Antibody variants against the Fido domain of a Fic protein

The target was the Fido domain of the protein adenylyltransferase Fic from Nematostella vectensis, a member of an enzyme family that transfers AMP onto proteins. Its site combined helices and adjoining loops, and the binder was an antibody Fv.

Target sequence: ITIDDIIEIHRRVLGHAHPLEAGRYRSTQVFVSDHVPPAPEDLEKQMNAFNDWLLSKDPEILHPIEFAALSHYKLVYIHPFTDGNGRTARLLMNAILMRAGFPPVIIRFQDRHDYYEYLNQANHGDIRPFIRFVAR

Starting Fv: VH: QVQLVQSGAEVKKPGSSVKVSCKASGGTFSKKFFHWVRQAPGQGLEWMGEIDRPYDMIDYNQRFKGRVTITADESTSTAYMELSSLRSEDTAVYYCARMNFLRSEIASVIWGQGTLVTVSS VL: DIVMTQTPLSLSVTPGQPASISCRSSQSLVGDDGVNALHWYLQKPGQSPQLLIYEASNRASGVPDRFSGSGSGTDFTLKISRVEAEDVGVYYCMQALELPLTFGQGTKLEIK

A model of the two together, with the target as the first chain:
Amino acid sequence: ITIDDIIEIHRRVLGHAHPLEAGRYRSTQVFVSDHVPPAPEDLEKQMNAFNDWLLSKDPEILHPIEFAALSHYKLVYIHPFTDGNGRTARLLMNAILMRAGFPPVIIRFQDRHDYYEYLNQANHGDIRPFIRFVAR
Amino acid sequence: QVQLVQSGAEVKKPGSSVKVSCKASGGTFSKKFFHWVRQAPGQGLEWMGEIDRPYDMIDYNQRFKGRVTITADESTSTAYMELSSLRSEDTAVYYCARMNFLRSEIASVIWGQGTLVTVSS
Amino acid sequence: DIVMTQTPLSLSVTPGQPASISCRSSQSLVGDDGVNALHWYLQKPGQSPQLLIYEASNRASGVPDRFSGSGSGTDFTLKISRVEAEDVGVYYCMQALELPLTFGQGTKLEIK
């Protein structure tokens, strides 16, 4: 799993709806609830660091469920695209889970409040509720 | 005081596409659910699909699968619904709605004024 | 899909009289949090729908207290204690437990 895989996922998510934005980093500052993602000029650096992290995984230290949850969270934290960040992150997470032999996570309509709340807690320093949400 | 203003009425031929816009004013676009609901003349309400920000949860009613695309542009506070391969039975008023059903909190639901789409040869 | 069934499909009511509308779902609308994901809308003539009751029994902001909702699980009721002329329109129940969201057929309320 690399940053090129993430960009290709994003291209497939947005290619028909927004062909000029598909696979391209945003050029504007955005806000996600009370979280302020990196400035546009920092996106390439942040995404390269994320790519290095993706390539450094050790399955004996980081369980595939934890790796999947952290991969999802790190991507939406950076929020590199104008649109499609959530869908790209969920597809990335499920690709990691399925490659490791786990079933994909399905976020039901009634699960959405918890999904948003646990990502908000991760923004304030506690990723564990989101990891548990993914493990369910 | 959020208001949803939709694009104007359209007349379309079978087999074509329509793209209806829904612009939000007076409030934060990115924190609310956007749903699309249609109503054929003299009929009830039919849910078409939704997009939920900021983590772009997108879902479509399976009876429309392959024909409906829902998108949003946060920079203009506008949601879009495109329906392709139009048929005469797609003649309806198309509504966008912002729905916020929080647990044990005050719900807020706001509907656009509706967009009449007429499909006729 | 969860099927929502309303009865009656129409009502004709003298002003000041009560009205009652029933909504039945094909499966329980109680979520994992114990909350009924059942909402009521009114669509007045020529207008968009507007929320009346959320989560089975809570009145939306600005809704008069002559409107009340009750029920749980699969059986829900909307009551208007004293119908006024402004209550004319079509009433819909909607489930929001799971996708696709589904509506009842509607109940048209008219004044005699």

The site included loop residues F31 to S33, the glycine-containing stretch T82 to R87 with nearby R90, and the charged and aromatic run from I107 to Y116. Binder residues are marked VH or VL, and unmarked residues belong to the target. Numbering is sequential along each chain and follows no antibody scheme. Every structure and effect on binding described here was computed, with none measured in an experiment.

The first variant combined VH P54L, VH Y55L and VL G31N, and the predicted verdict was slightly stabilizing for binding. In CDR-H2, the proline had rested on V32, whereas VH L54 lay against Y116. The tyrosine had reached V32, V76, Y115, Y116 and L119; the smaller VH L55 packed on R112, Y115 and Y116 and kept the backbone hydrogen bond to R90. VH M57 gained Y115, VH D52 lost its contacts with R112 and Y116, and VL residue 31 still only grazed Q110. The leucines may have suited the aromatic patch, although no mutation was isolated. All three were carried forward in the current lead.

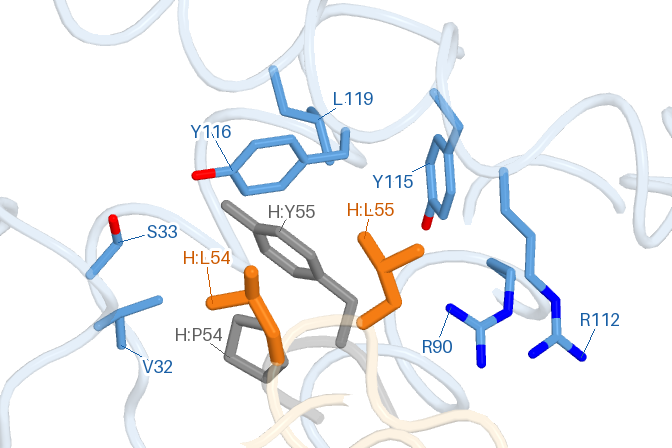
VH Y55L and P54L near V32, R90, R112, Y115 and Y116, with old side chains gray, new ones orange and target residues blue. Dashes in these pictures mark polar contacts in a single prediction; the text counts only contacts that most of the models share.

VH L55A, VH D59Q and VL L97V amounted to a large downgrade in predicted binding. The variant could not be placed reliably on the target. In the current lead, VH L55 packed on R112 and both tyrosines, VH D59 formed a salt bridge with R112, and VL L97 was peripheral. Removing hydrophobic bulk and a complementary charge together probably cost too much.

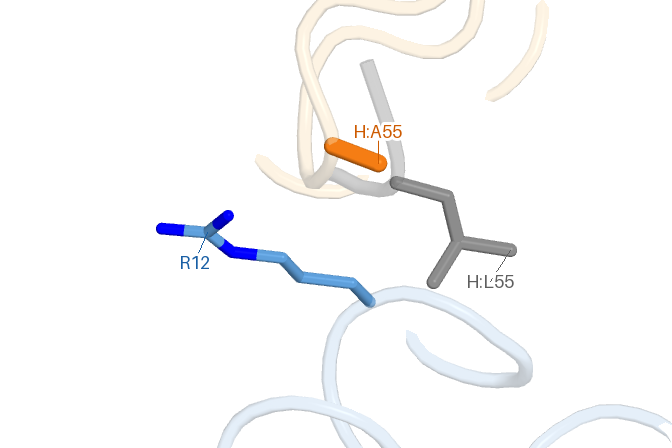
VH L55A with target R12, the earlier binder superposed on the new pose.

With VH K31G, L102Y and V109T, modelled binding came out about equal to the current lead, which was kept. VH L102 had packed on H113; the tyrosine added a backbone hydrogen bond there, packed on Y116 and E117, and hydrogen-bonded to E117. The other two positions made no steady contact. VH L54 lost Y116 and VH M57 lost I107, perhaps offsetting the gains.

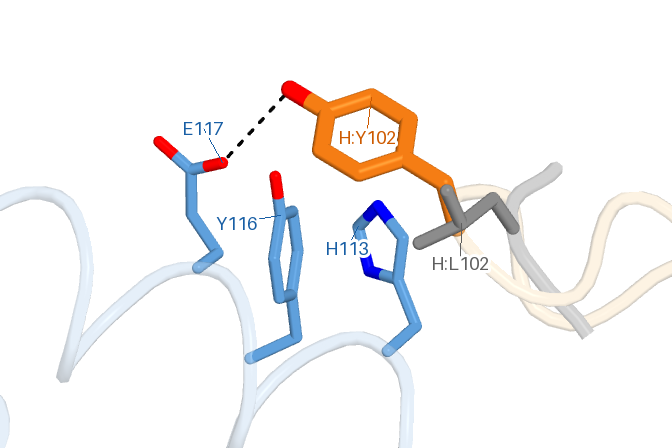
VH L102Y beside H113, Y116 and E117.

VH K32A with VH F101H gave a binder predicted to be on par with the current lead, and neither was retained. The alanine gave up a glancing contact with Y116. VH F101 had only brushed F109, while the histidine packed on Y116 and made a backbone hydrogen bond to H113. VH K31 also gained a salt bridge with D34, so the contacts did not explain the lack of benefit.

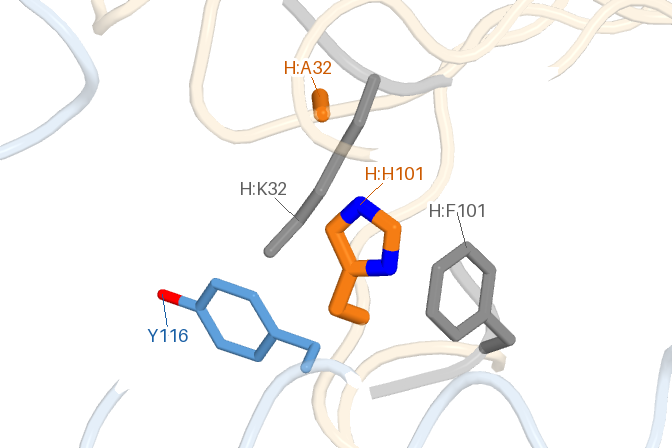
VH F101H and K32A with Y116, the earlier binder superposed on the new pose.

For VH E50W, D56Y and M57K, the computed verdict was strongly destabilizing, and no dependable pose emerged. VH E50 had paired with R112, and VH M57 had lain among R90, I107, R112 and Y115. VH D56 had formed a salt bridge with R87 and hydrogen bonds to the backbone of N85, G86 and R87, the sort of nest that suits a small anion. Removing two acids and adding a lysine plausibly conflicted with this arginine-rich surface.

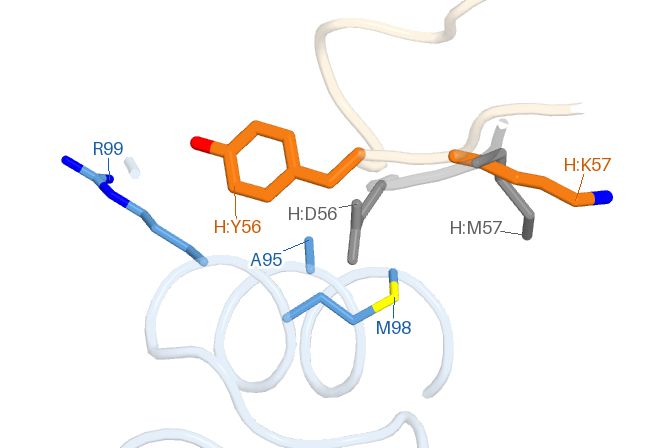
VH D56Y and M57K with target A95, M98 and R99, the earlier binder superposed on the new pose.

VH F101L with VL D32N was a neutral change for predicted binding and was not adopted. The leucine packed on F109 and R112, where the phenylalanine had made little contact. VL D32 had formed a salt bridge with R108 and a backbone hydrogen bond to Q110, but sat near the like-charged D111. The asparagine instead hydrogen-bonded to D111, possibly giving up an attraction and a repulsion of similar size.

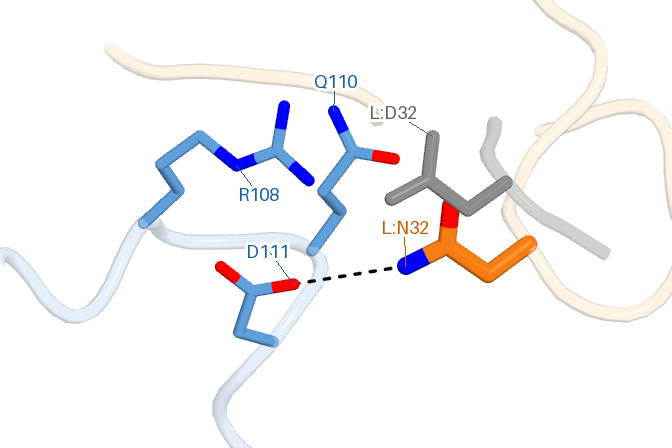
VL D32N near R108, Q110 and D111.

With VH L54K and L55Y, predicted binding came out far weaker than for the current lead. The leucines had together covered R112, Y115 and Y116, and their replacements yielded no trustworthy pose. Since the starting design had accommodated VH Y55, suspicion fell on the lysine, a positive charge near the target's arginines, or on the combination.

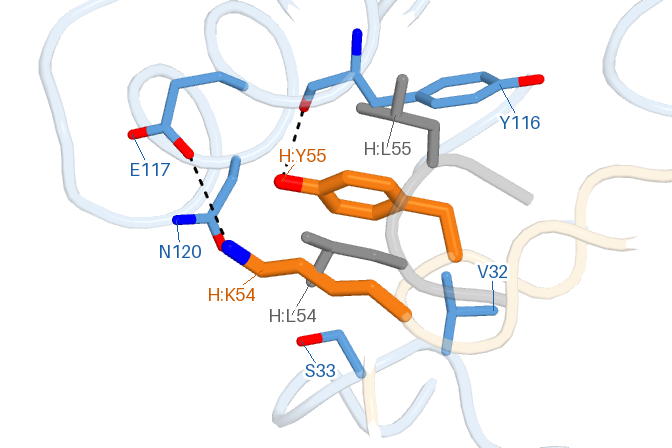
VH L55Y and L54K with V32, S33, Y116, E117 and N120, the earlier binder superposed on the new pose.

VH D56Q, VH M57Y and VL E98I produced a binder expected to be much looser. The glutamine hydrogen-bonded to the G84 backbone but lost the aspartate's salt bridge with R87 and its bonds to the backbone from N85 to R87. The tyrosine kept the methionine's packing partners, and VL E98 had only skimmed F109. The missing carboxylate was therefore the likeliest cause.

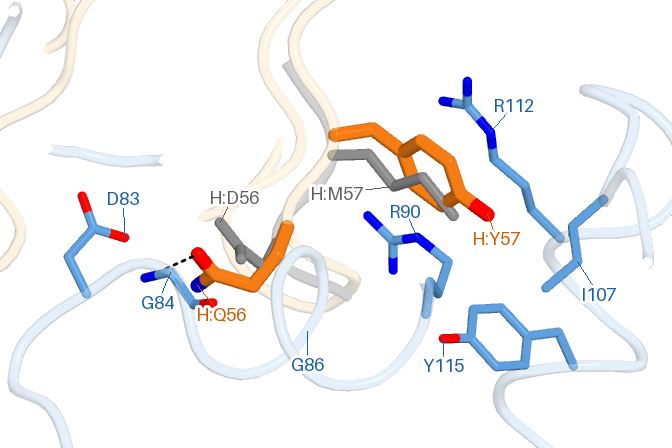
VH D56Q and M57Y among G84, G86, R90, I107, R112 and Y115.

The verdict on VH L102Y with VL V35H was neutral for modelled binding, leaving the current lead in place. This time the tyrosine added R112 to the leucine's contact with H113, while VL residue 35 remained out of steady contact. VH R103 gained a salt bridge with D114, but VH L54 lost Y116 and VL L101 lost F109, apparently an even exchange.

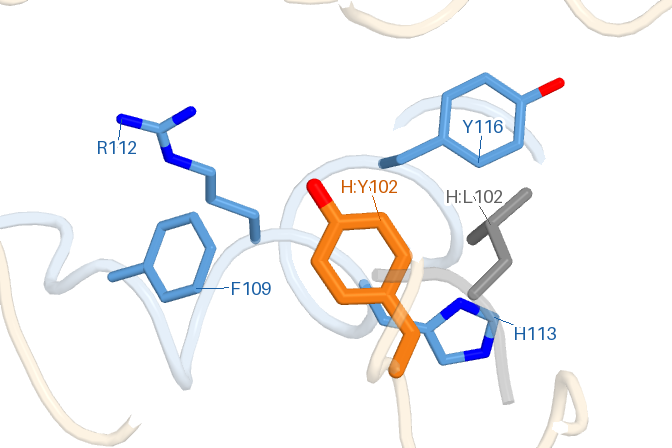
VH L102Y near F109, R112, H113 and Y116.

VH D56M with VL L99Y represented a severe downgrade in computed binding, with no reliable placement. Methionine could not reproduce the aspartate's polar contacts around R87, and tyrosine may have crowded F109, on which VL L99 had rested. Either could have contributed, but the result matched the earlier replacements of VH D56.

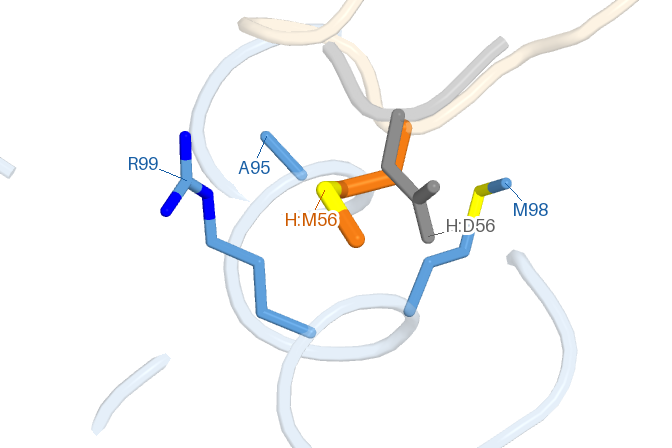
VH D56M with target A95, M98 and R99, the earlier binder superposed on the new pose.

With VH E50Y, VH D56S and VL A96Y, modelled binding came out far weaker, and the pose was again uncertain. The mutations removed acidic partners of R112 and R87 and put a large ring where alanine had just reached F109. A small polar residue at VH 56 was not enough in this combination.

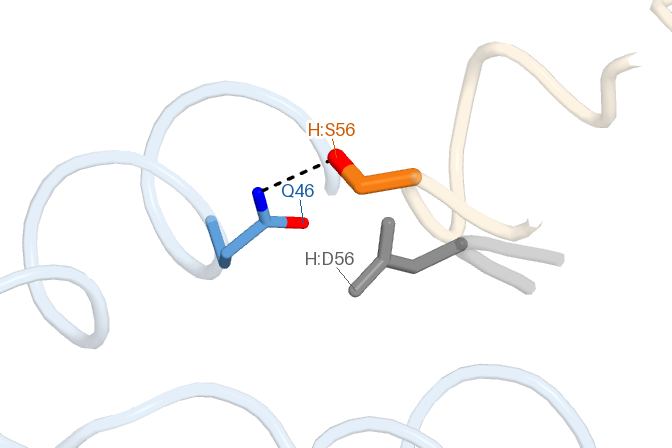
VH D56S with target Q46, the earlier binder superposed on the new pose.

VH F33P with VL D32R gave a binder predicted to be tighter, and it became the current lead. VH residue 33 had no steady contact before or after. The arginine kept the backbone hydrogen bond to Q110 and formed a salt bridge with D111, though it lost the aspartate's pairing with R108 and sat near both R108 and R136. VH R103 gained contacts with H113 and D114, while VH H35 lost F109. The benefit could have come from satisfying D111, from an indirect effect of the proline on loop shape, or both.

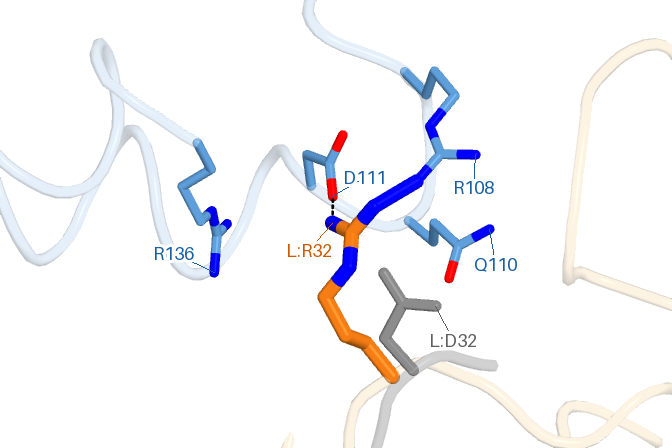
VL D32R among R108, Q110, D111 and R136.

For VH M57F with VL R32N, the predicted verdict was stabilizing, and both entered the current lead. The phenylalanine met the same residues as the methionine, R90, I107, R112 and Y115, with a flatter, more rigid surface. The asparagine exchanged the D111 salt bridge for a hydrogen bond, gave up the Q110 bond, and removed the positive charge near R108 and R136. Better packing and reduced repulsion were both plausible, but could not be separated.

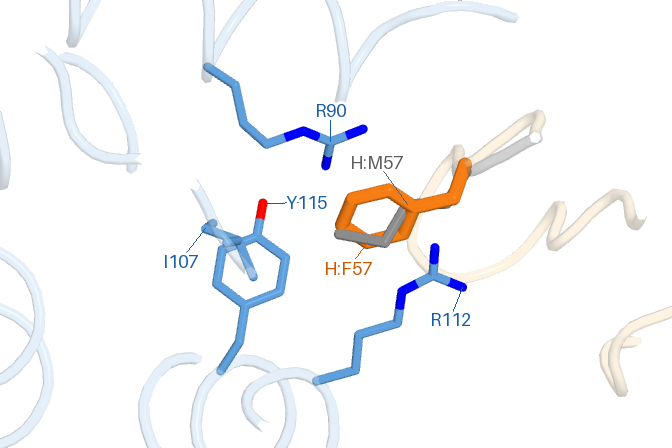
VH M57F among R90, I107, R112 and Y115.

VH D59Y with VH F101M was a downgrade to expected binding. The tyrosine lost the aspartate's salt bridge with R112 and found no steady partner, whereas the methionine kept the phenylalanine's packing on F109 and added R112. The lost charge pair seemed the likelier cause, although neighbouring CDR-H3 contacts also shifted.

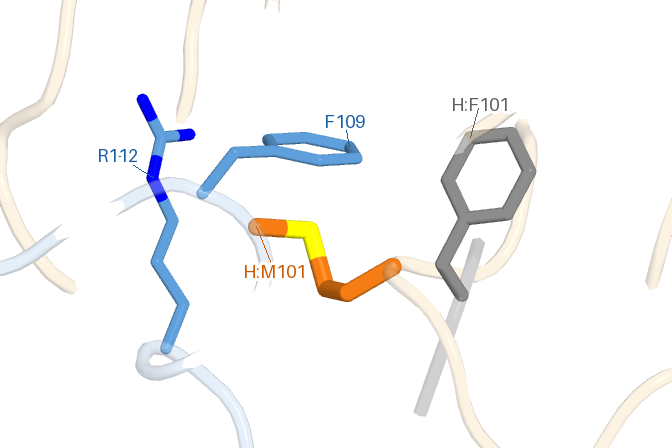
VH F101M beside F109 and R112.

With VH F57Y and R103N, computed binding came out about level with the current lead, which stayed. The tyrosine kept R90, R112 and Y115 but lost I107. The asparagine only grazed H113, giving up the arginine's hydrogen bond there and its salt bridge with D114, so those contacts appeared dispensable. Tolerance of VH Y57 also strengthened the case against VH D56Q in their earlier combination.

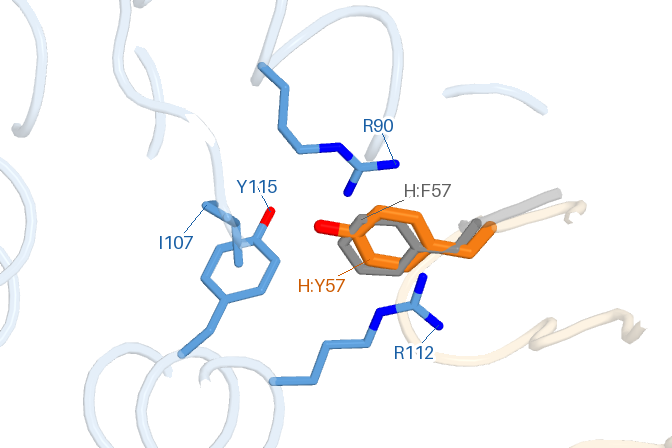
VH F57Y near R90, I107, R112 and Y115.

VH F57M with VH M99G left predicted binding on par with the current lead, and neither was kept. The methionine retained the phenylalanine's partners, and VH residue 99 had no steady contact in either form. Unless the glycine compensated, the ring was not essential, hinting that VL R32N had mattered in the earlier gain.

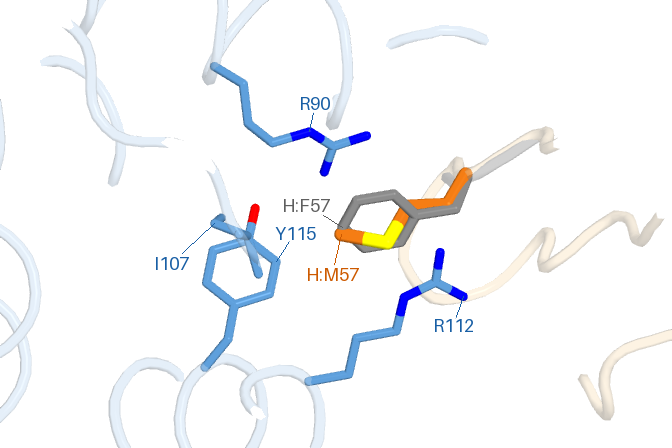
VH F57M among R90, I107, R112 and Y115.

The best design overall was the variant that introduced VH M57F and VL R32N. It differed from the start by VH F33P, P54L, Y55L and M57F and by VL G31N and D32N. Its predicted binding was far better than the start's, and its interface was modelled with confidence.

Final Fv: VH: QVQLVQSGAEVKKPGSSVKVSCKASGGTFSKKPFHWVRQAPGQGLEWMGEIDRLLDFIDYNQRFKGRVTITADESTSTAYMELSSLRSEDTAVYYCARMNFLRSEIASVIWGQGTLVTVSS VL: DIVMTQTPLSLSVTPGQPASISCRSSQSLVNNDGVNALHWYLQKPGQSPQLLIYEASNRASGVPDRFSGSGSGTDFTLKISRVEAEDVGVYYCMQALELPLTFGQGTKLEIK

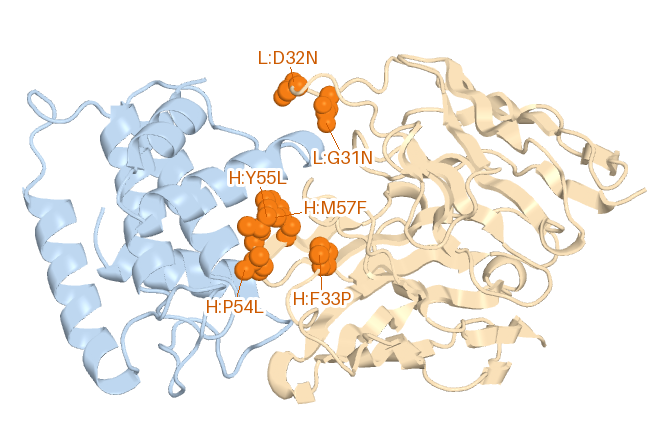
The whole final complex, with the target pale blue, the binder pale orange and side chains that differ from the start as orange spheres.

Taken together, the predictions favored an interface built on CDR-H2, with acids facing the target's arginines. The clearest preference was for aspartate at VH 56, against R87 and the adjoining backbone: every variant replacing it fared far worse, although each carried other mutations. VH E50 and D59 appeared worth keeping as partners for R112. Between these charges, the models favored leucines at VH 54 and 55 over the Y115 and Y116 patch, and a large uncharged residue at VH 57, whether phenylalanine, methionine or tyrosine. VL L99 and L101 covered F109. At VL 32, between R108 and D111, the best design used a neutral hydrogen-bonding asparagine, though its advantage depended on context. Extra CDR-H3 contacts brought no evident predicted gain. The changes to avoid were removing the acids at VH 50, 56 or 59 and, less certainly, putting lysine at VH 54 or 57 or trimming VH 55 to alanine.